The target is a coagulation factor V-like protein from Hydra vulgaris, or possibly a single domain of it. The binding site is built around a loop carrying Y108, Y109, R110 and T111, with D53 and Y54 on a second loop nearby. It offers aromatic rings, charged side chains and backbone groups available for hydrogen bonding.

The target sequence: MAIFKEKKYRCLLNIPSEVLPGITEKTQNSILTLTPPITAQYLRVLPKQWIGDYPCLKLKIIGCKYKEGCNVPLMKNLPESAYSASSSYSEKYSPSGVVEKRDGWCPYYRTNCWLQINFEEKVEITSIEMLLTYWKTALYSLQYSDDGLLWFNYSKTDKKN

The starting design, a 94-residue minibinder: DKALHRLLKNVYAVQDALIAEIDETKDKKEKARLKKTLSKVDQYAQLVETIIQGGIKVDAKALRQEIKDFAFEPKNKAVLAKYGVTEKDFEGYN

Computed backbone of the complex, before any changes:
Amino acid sequence: MAIFKEKKYRCLLNIPSEVLPGITEKTQNSILTLTPPITAQYLRVLPKQWIGDYPCLKLKIIGCKYKEGCNVPLMKNLPESAYSASSSYSEKYSPSGVVEKRDGWCPYYRTNCWLQINFEEKVEITSIEMLLTYWKTALYSLQYSDDGLLWFNYSKTDKKN
Amino acid sequence: DKALHRLLKNVYAVQDALIAEIDETKDKKEKARLKKTLSKVDQYAQLVETIIQGGIKVDAKALRQEIKDFAFEPKNKAVLAKYGVTEKDFEGYN
């Protein structure tokens, strides 16, 4: 799977990023269980390959919250300000468009694009469901952060091993 | 500005054509050549994006011509045409 050139991150950590499957069948949502899960406040989804003209995202993210337990919809009740992105195709496809009842987020500039979610507290992210959009993200990578400043690449391989 | 946005969309079309052909190509040498070509086109896409986002003043016609000359080198022309991308797409922005 070498359709897209892997990009170097400007993060202080030089951990190889892993590309993850998004929409691989044109009529079916994609559900990915994160093993290991991510514990963080901020998540970036970075599209790497797409079907159609732009890498759009519509997401449902499940995980664990302190005091609420697990299997919690982590995006529920987040304000519009929790969502940010590198660019947006239009107001219709703004960053908060990523939620289930909207039409998705789509970038305007598709080079090095990302969609960021601030969960407003530290959460444990266990599952990402990607919902169907007109233009689809087929491959993506993840970055996570506790402060929105220092970012780590998600990888199934523990670098310390 | 309108010319640069149109240029960007046309550079994206070249990317898409190269990606599609890379997926179909079984010959290792040709696949590697196409990946090198795509890498350069990715650099052009990033350059045009940077110019637009930064409000950088450039000779858009000269930039378009440089990109056109690279993308439509003889060995790429038939590949791009297979996916409907032609030199005409890079002409007549005025």

The binder meets the site with its first two helices. Each mutant is made from the best design so far, the template, and compared with it. All structures and outcomes here come from computer prediction, and none has been confirmed by experiment.

Would E49Q together with I52T make the binder better? On helix 2, E49 lies against the target's Y109 and T111 and hydrogen bonds to both the side chain and backbone of T111, while I52 rests on Y109. Probably not; the mutant is predicted to be worse, and it has no reliable placement on the target. Losing the charge may weaken the hydrogen bonds, and threonine offers the ring less nonpolar surface, but the two effects can't be separated.

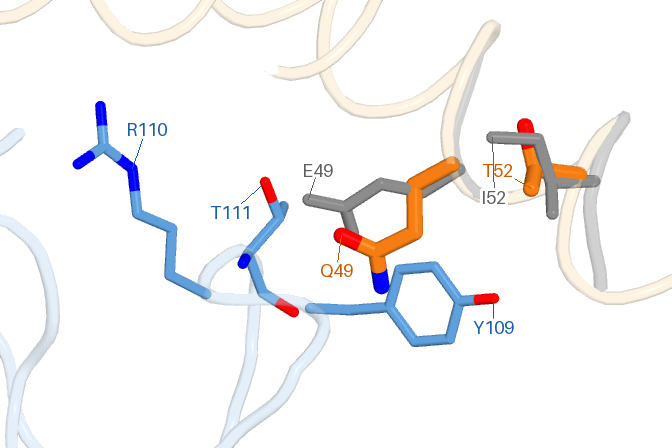
E49Q and I52T overlaid on the template's pose near target Y109, R110 and T111, with old side chains gray, new ones orange and target residues blue. Each close-up shows one of several predicted models, with close polar atoms joined by dashes; a bond that most other predictions lack is treated as absent in the text.

How does E49K affect the bound state? It replaces the same glutamate that holds target T111, this time with no other change. The modelled complex is strongly destabilised, and the binder's position becomes uncertain. Lysine cannot accept hydrogen bonds as a carboxylate does, and it would bring a positive charge toward the target's R110.

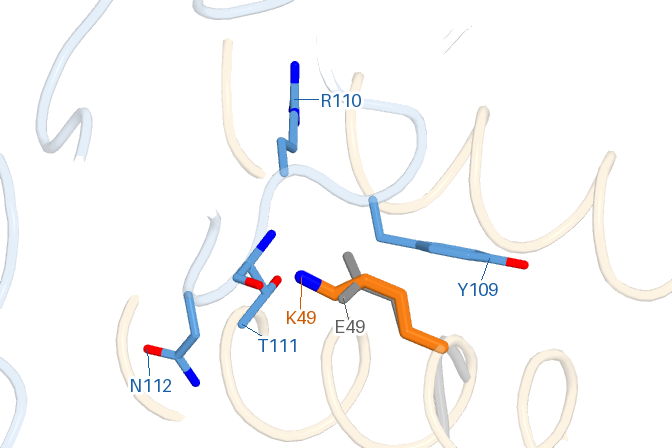
E49K overlaid on the template's pose, beside target residues Y109 through N112.

Is the Q46E mutant better, worse or the same? Q46 sits about a turn before E49 on helix 2 and leans on the target's T111. Better, and by a large predicted margin, so this becomes the template. E46 still touches T111, and the binder shifts its pose. Extra negative charge may suit a loop that carries R110, though E46 forms no salt bridge and its contacts alone don't explain the gain.

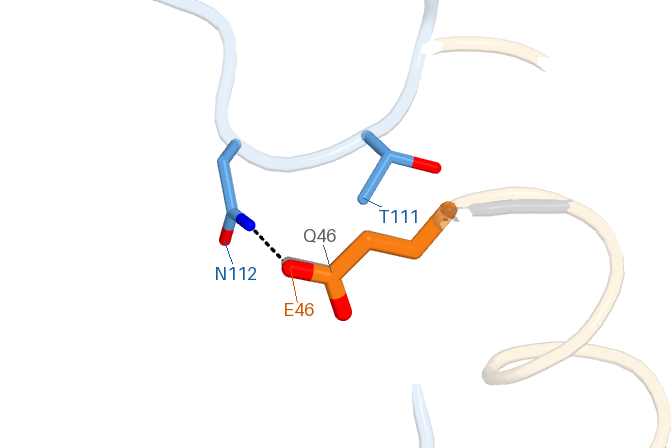
Q46E, with the two binders superimposed, next to target T111 and N112.

Would K9N with E46Q strengthen the binder's grip? In the template, K9 on helix 1 hydrogen bonds to the target's Y54 and lies along Y108, and E46 touches T111. No, the predicted grip is much weaker, with no dependable binding arrangement. E46Q undoes the previous gain, which could account for much of the drop. Asparagine may also be too short to stand in for lysine, but its share is unknown.

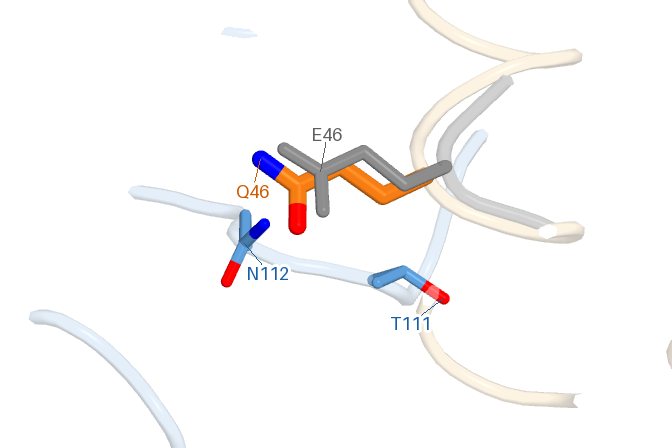
E46Q beside target T111 and N112.

Keep or cut D16Y with S39T? The binder's D16, on helix 1, forms salt bridges with target R10 and R110, although it also lies near the negative D53. S39, on helix 2, just grazes target L13. Cut; predicted binding falls sharply and no clear pose emerges. Trading salt bridges for a bulky neutral ring seems the likelier cause, but S39T may contribute.

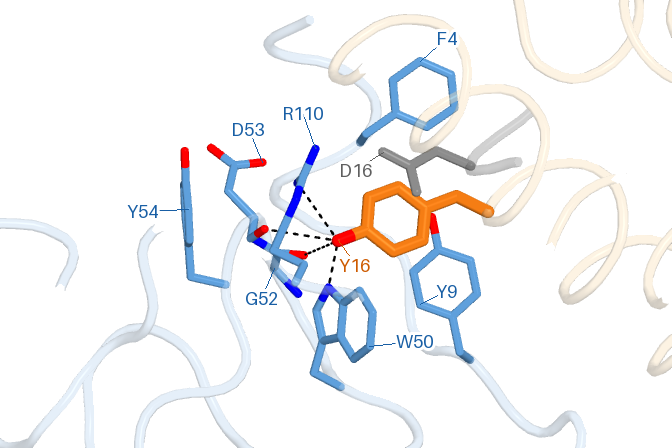
D16Y among target residues including W50, D53, Y54 and R110.

Would Q53V improve the binder? Its Q53, on helix 2, rests against the target's Y109. Probably not; it looks far worse in the prediction. Valine still touches Y109, but the pose shifts, and on helix 1 the binder's H5 loses its hydrogen bond to target Y108 while K9 slips off the same ring. A short, branched side chain may seat the binder differently, with the cost appearing on the other helix.

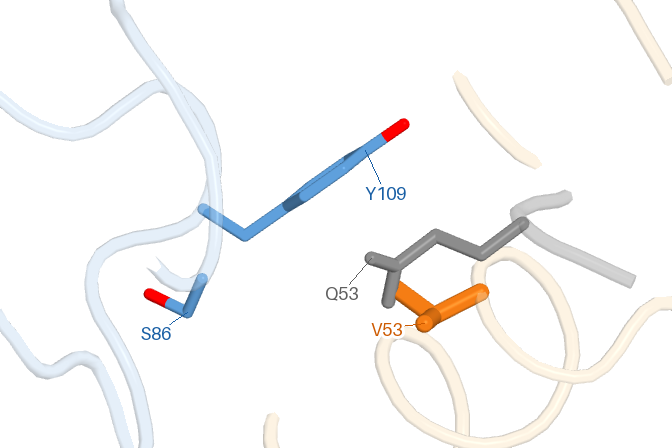
Q53V near target S86 and Y109.

What do Y12Q and Q53M together do to the bound state? The binder's Y12, on helix 1, lies against target R110 and hydrogen bonds to its backbone, while Q53 touches Y109. The predicted complex is greatly destabilised, and the binder finds no convincing position. Glutamine can hydrogen bond, but it lacks tyrosine's reach and flat face. That is a plausible cause, although methionine's effect is mixed in.

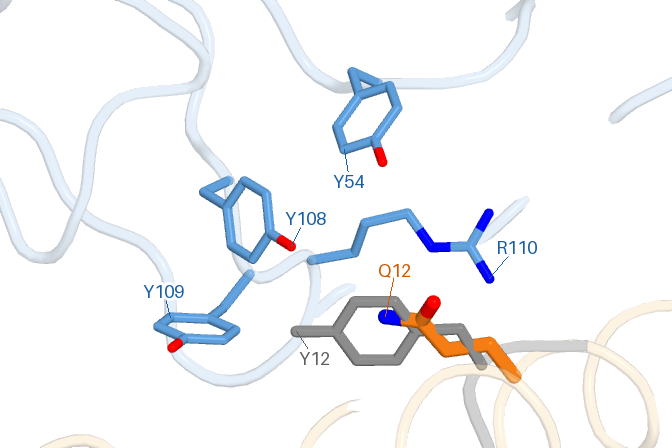
Y12Q with target Y54, Y108, Y109 and R110.

Does Y12V come out better, worse or the same? Here the tyrosine that holds target R110 is the only residue changed. Worse, by a wide predicted margin, and the pose is again unresolved. Valine has neither a ring to lay against the arginine nor a side-chain group that can bond to its backbone, so a small hydrophobic residue appears insufficient.

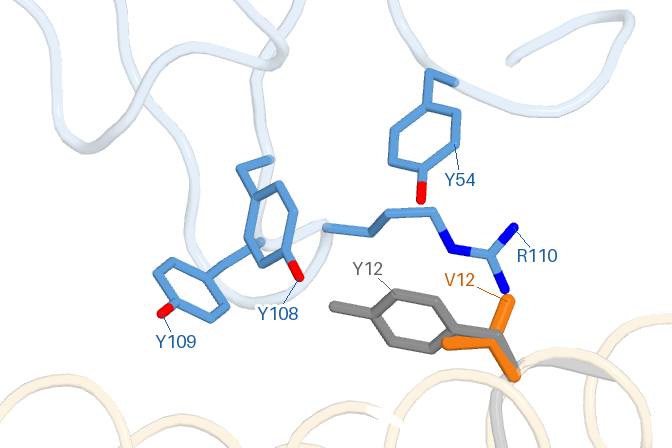
Y12V overlaid on the template's pose, facing target Y54, Y108, Y109 and R110.

Would Y12F tighten the binder's hold? This substitution keeps the ring that lies against target R110 and removes only the hydroxyl that bonds to its backbone. No, the computed hold is much weaker, and there is no trustworthy pose. So small a change suggests that the hydroxyl itself matters. A backbone group tucked into an interface generally needs a hydrogen-bonding partner, which phenylalanine cannot supply.

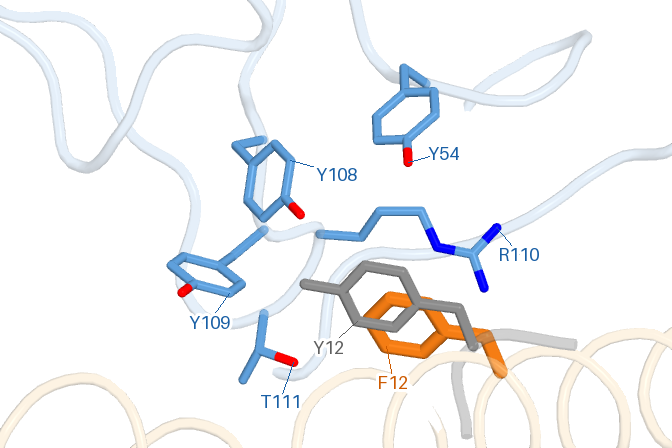
Y12F beside target Y54 and the loop from Y108 to T111.

What's the call on A45L with E49A: keep, cut or indifferent? The binder's A45 only brushes target T111. E49 touches Y109 and, in this template, hydrogen bonds to the backbones of R110 and T111 as well as the T111 side chain. Cut; predicted binding is far poorer, with no settled pose. Alanine can make none of those side-chain bonds, and leucine might crowd the loop. Either could be responsible, though the result fits the earlier losses at position 49.

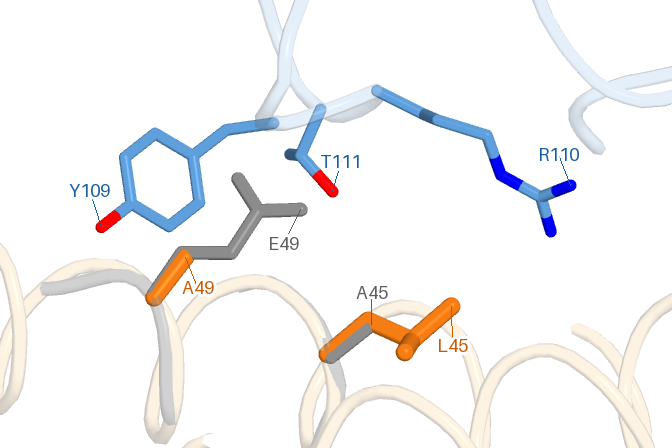
A45L and E49A overlaid on the template's pose, by target Y109, R110 and T111.

Would D16W and Q53D make for a better binder? D16 pairs with the target's R10 and R110, and the binder's Q53 lies on Y109. Probably not; the mutant is predicted to be much worse and can't be placed with confidence. Tryptophan gives up the charge pairing and adds considerable bulk, while aspartate puts a short, charged group beside an aromatic ring. Both may hurt.

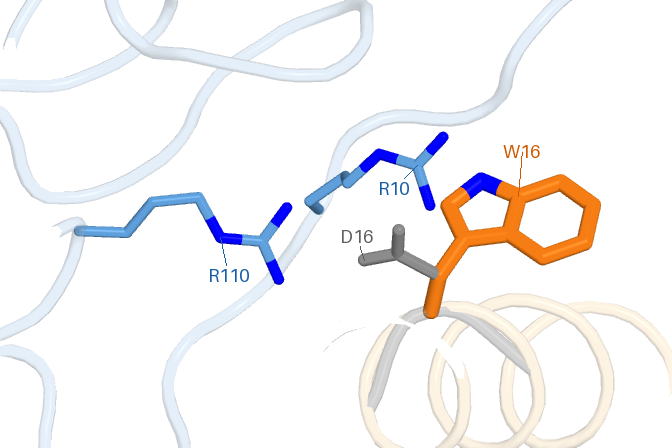
D16W overlaid on the template's pose, near target R10 and R110.

How does the bound state respond to K9V with D16Y? The binder's K9 contacts target Y54 and Y108, and D16 supplies the salt bridges to the arginines. It is heavily destabilised in the prediction, leaving the pose undefined. D16Y has now fared badly with two different partners, which casts suspicion on it without isolating it. Valine also lacks lysine's length and its hydrogen-bonding tip.

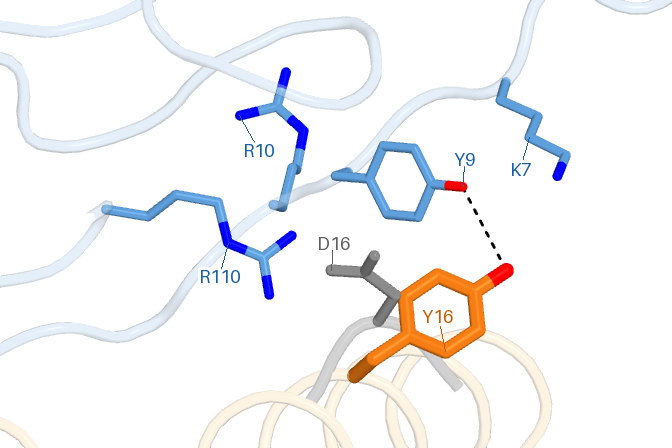
D16Y with target K7, Y9, R10 and R110.

Is H5F better than the template, worse or the same? H5, near the start of helix 1, both rests on the target's Y108 and hydrogen bonds to it. Worse, according to the prediction. Phenylalanine keeps the ring contact but cannot form the hydrogen bond, and the binder's K9 also loses touch with Y108. Histidine probably suits this spot because it combines a ring with polar atoms.

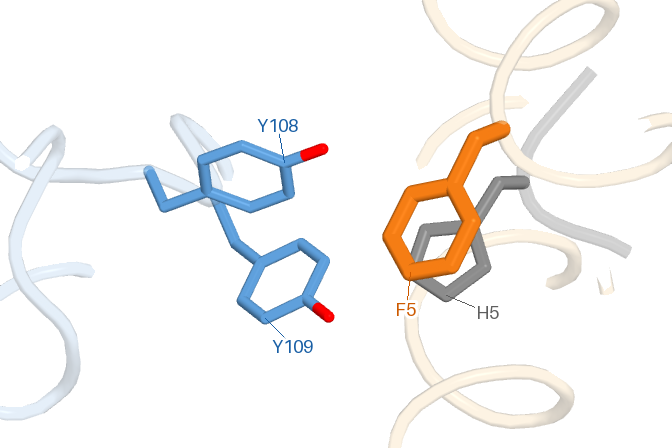
H5F next to target Y108 and Y109.

Would Y12Q paired with Q53I give a firmer grip? The binder's Y12 holds the side chain and backbone of target R110, and Q53 meets Y109. No, the expected grip weakens greatly, and no credible pose is found. Isoleucine is branched close to the backbone, like the valine tried at 53, and glutamine again removes the tyrosine. Single substitutions at both positions have been costly, so neither can take all the blame.

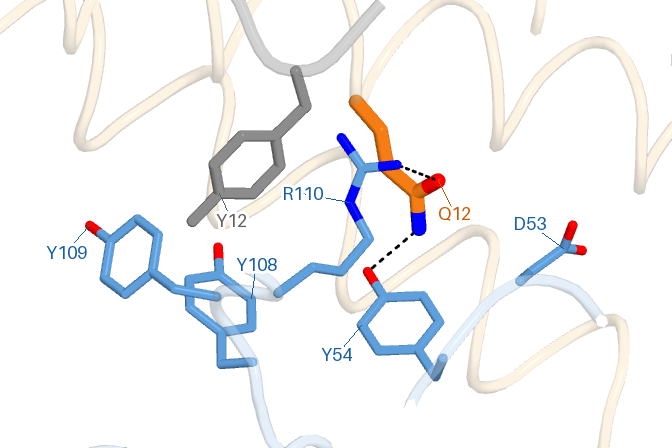
Y12Q among target D53, Y54, Y108, Y109 and R110.

Should L8I be kept or cut? L8, on helix 1, makes a hydrophobic contact with the target's Y109. Cut; modelled binding drops steeply. Isoleucine still touches Y109, so the contacts don't explain the size of the loss. The two residues have the same atoms, but isoleucine branches nearer the backbone, which may fit the ring or the helix less well.

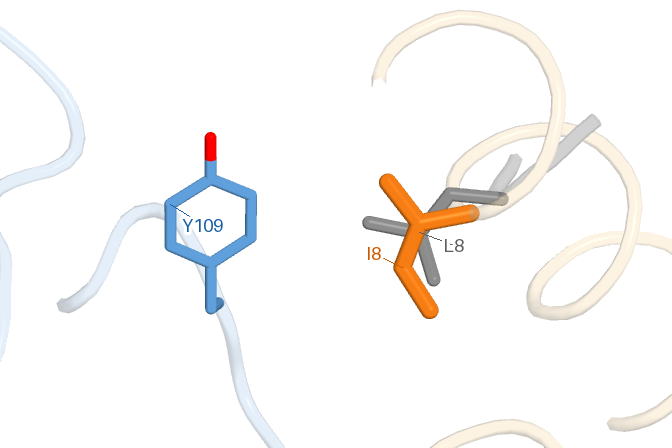
L8I against target Y109.

Would I19R with S39A make the binder better? I19, further along helix 1, touches the target's R10, and S39 skims L13. Probably, yes; the prediction improves, and both substitutions join the template. The pose shifts, R19 lies against target W50, and A39 has no lasting contact with the target. Arginine often sits well on a tryptophan ring, which may offset its closeness to the positive R110. Still, the gain belongs to the pair.

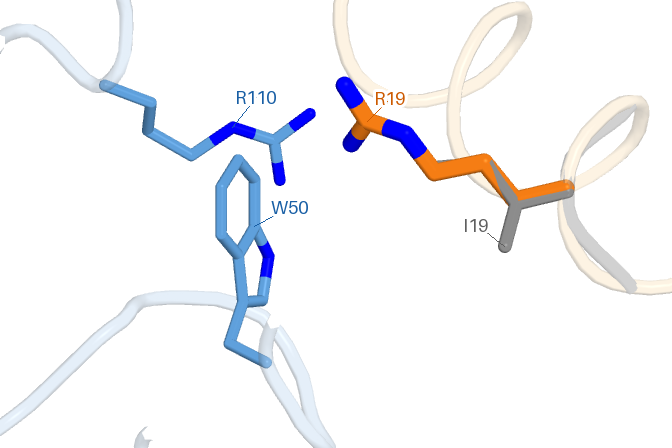
I19R, with the two binders superimposed, near target W50 and R110.

What effect do L8M and G54K have on the bound state? The binder's L8 touches target Y109, while its G54, on helix 2, makes no consistent contact. The modelled complex is stabilised, and both substitutions are carried forward. M8 reaches Y108 as well as Y109, perhaps because its flexible, unbranched chain can follow both rings. K54 stays clear of the target but could steady the helix better than glycine, so the credit can't be assigned to either alone.

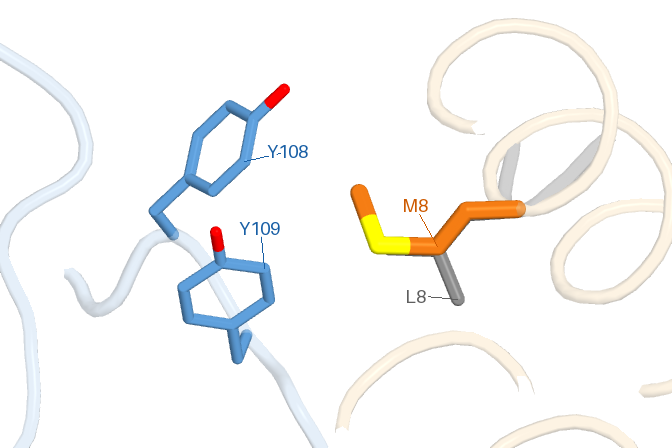
L8M beside target Y108 and Y109.

Is Y12A with D16L better, worse or the same? In this template, the binder's Y12 lies against target Y54 and R110 and shares hydrogen bonds with R110, while D16 forms a salt bridge to that arginine and remains near target D53. Worse, with a large predicted loss and no reliable pose. Leucine would ease any repulsion from D53, but together the substitutions strip away much of what holds R110, which probably matters more.

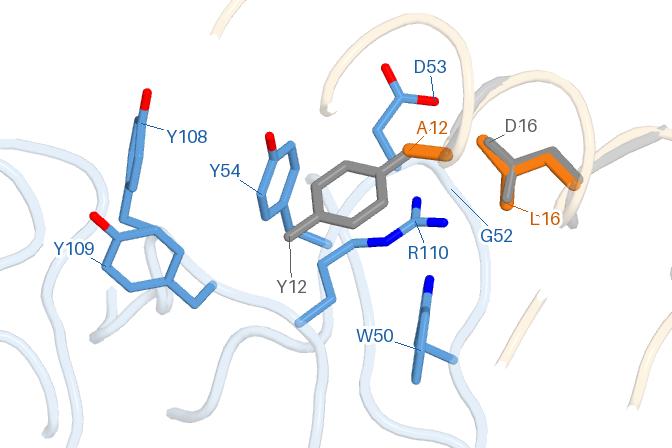
Y12A and D16L overlaid on the template's pose, among target residues including D53, Y54 and R110.

The best design overall carries L8M, I19R, S39A, Q46E and G54K. It is predicted to bind far better than the starting design, with a confidently modelled interface.

Its sequence: DKALHRLMKNVYAVQDALRAEIDETKDKKEKARLKKTLAKVDQYAELVETIIQKGIKVDAKALRQEIKDFAFEPKNKAVLAKYGVTEKDFEGYN

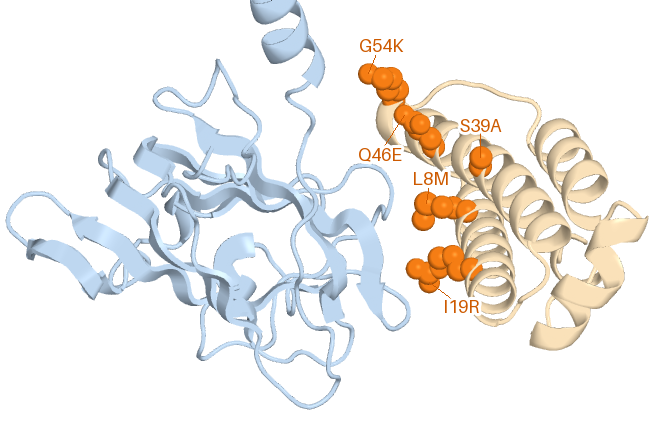
The final complex, with the target pale blue, the binder pale orange and side chains that differ from the start shown as orange spheres.

The predictions favor a binder that holds the target's Y108 to T111 loop with both helices. Around target R110, that means tyrosine at binder position 12, hydroxyl included, and glutamate at 49 to hydrogen bond with the loop's backbone and T111. Glutamate at 46 gives the clearest single gain. Aspartate at 16 supplies a salt bridge and looks worth keeping, though it was only replaced alongside other changes. The binder's Q15, never varied, also hydrogen bonds to R110.

For the target's Y108 and Y109, the favored binder residues are histidine at 5, methionine or leucine at 8 and glutamine at 53, supported by K9 and I52. Arginine at 19 extends the interface to target W50, though it and M8 each improved the prediction only as part of a pair. The changes to avoid are removing the polar groups at 5 and 12, losing or reversing the negative charge at 46 or 49, and placing side chains that branch near the backbone at 8 or 53.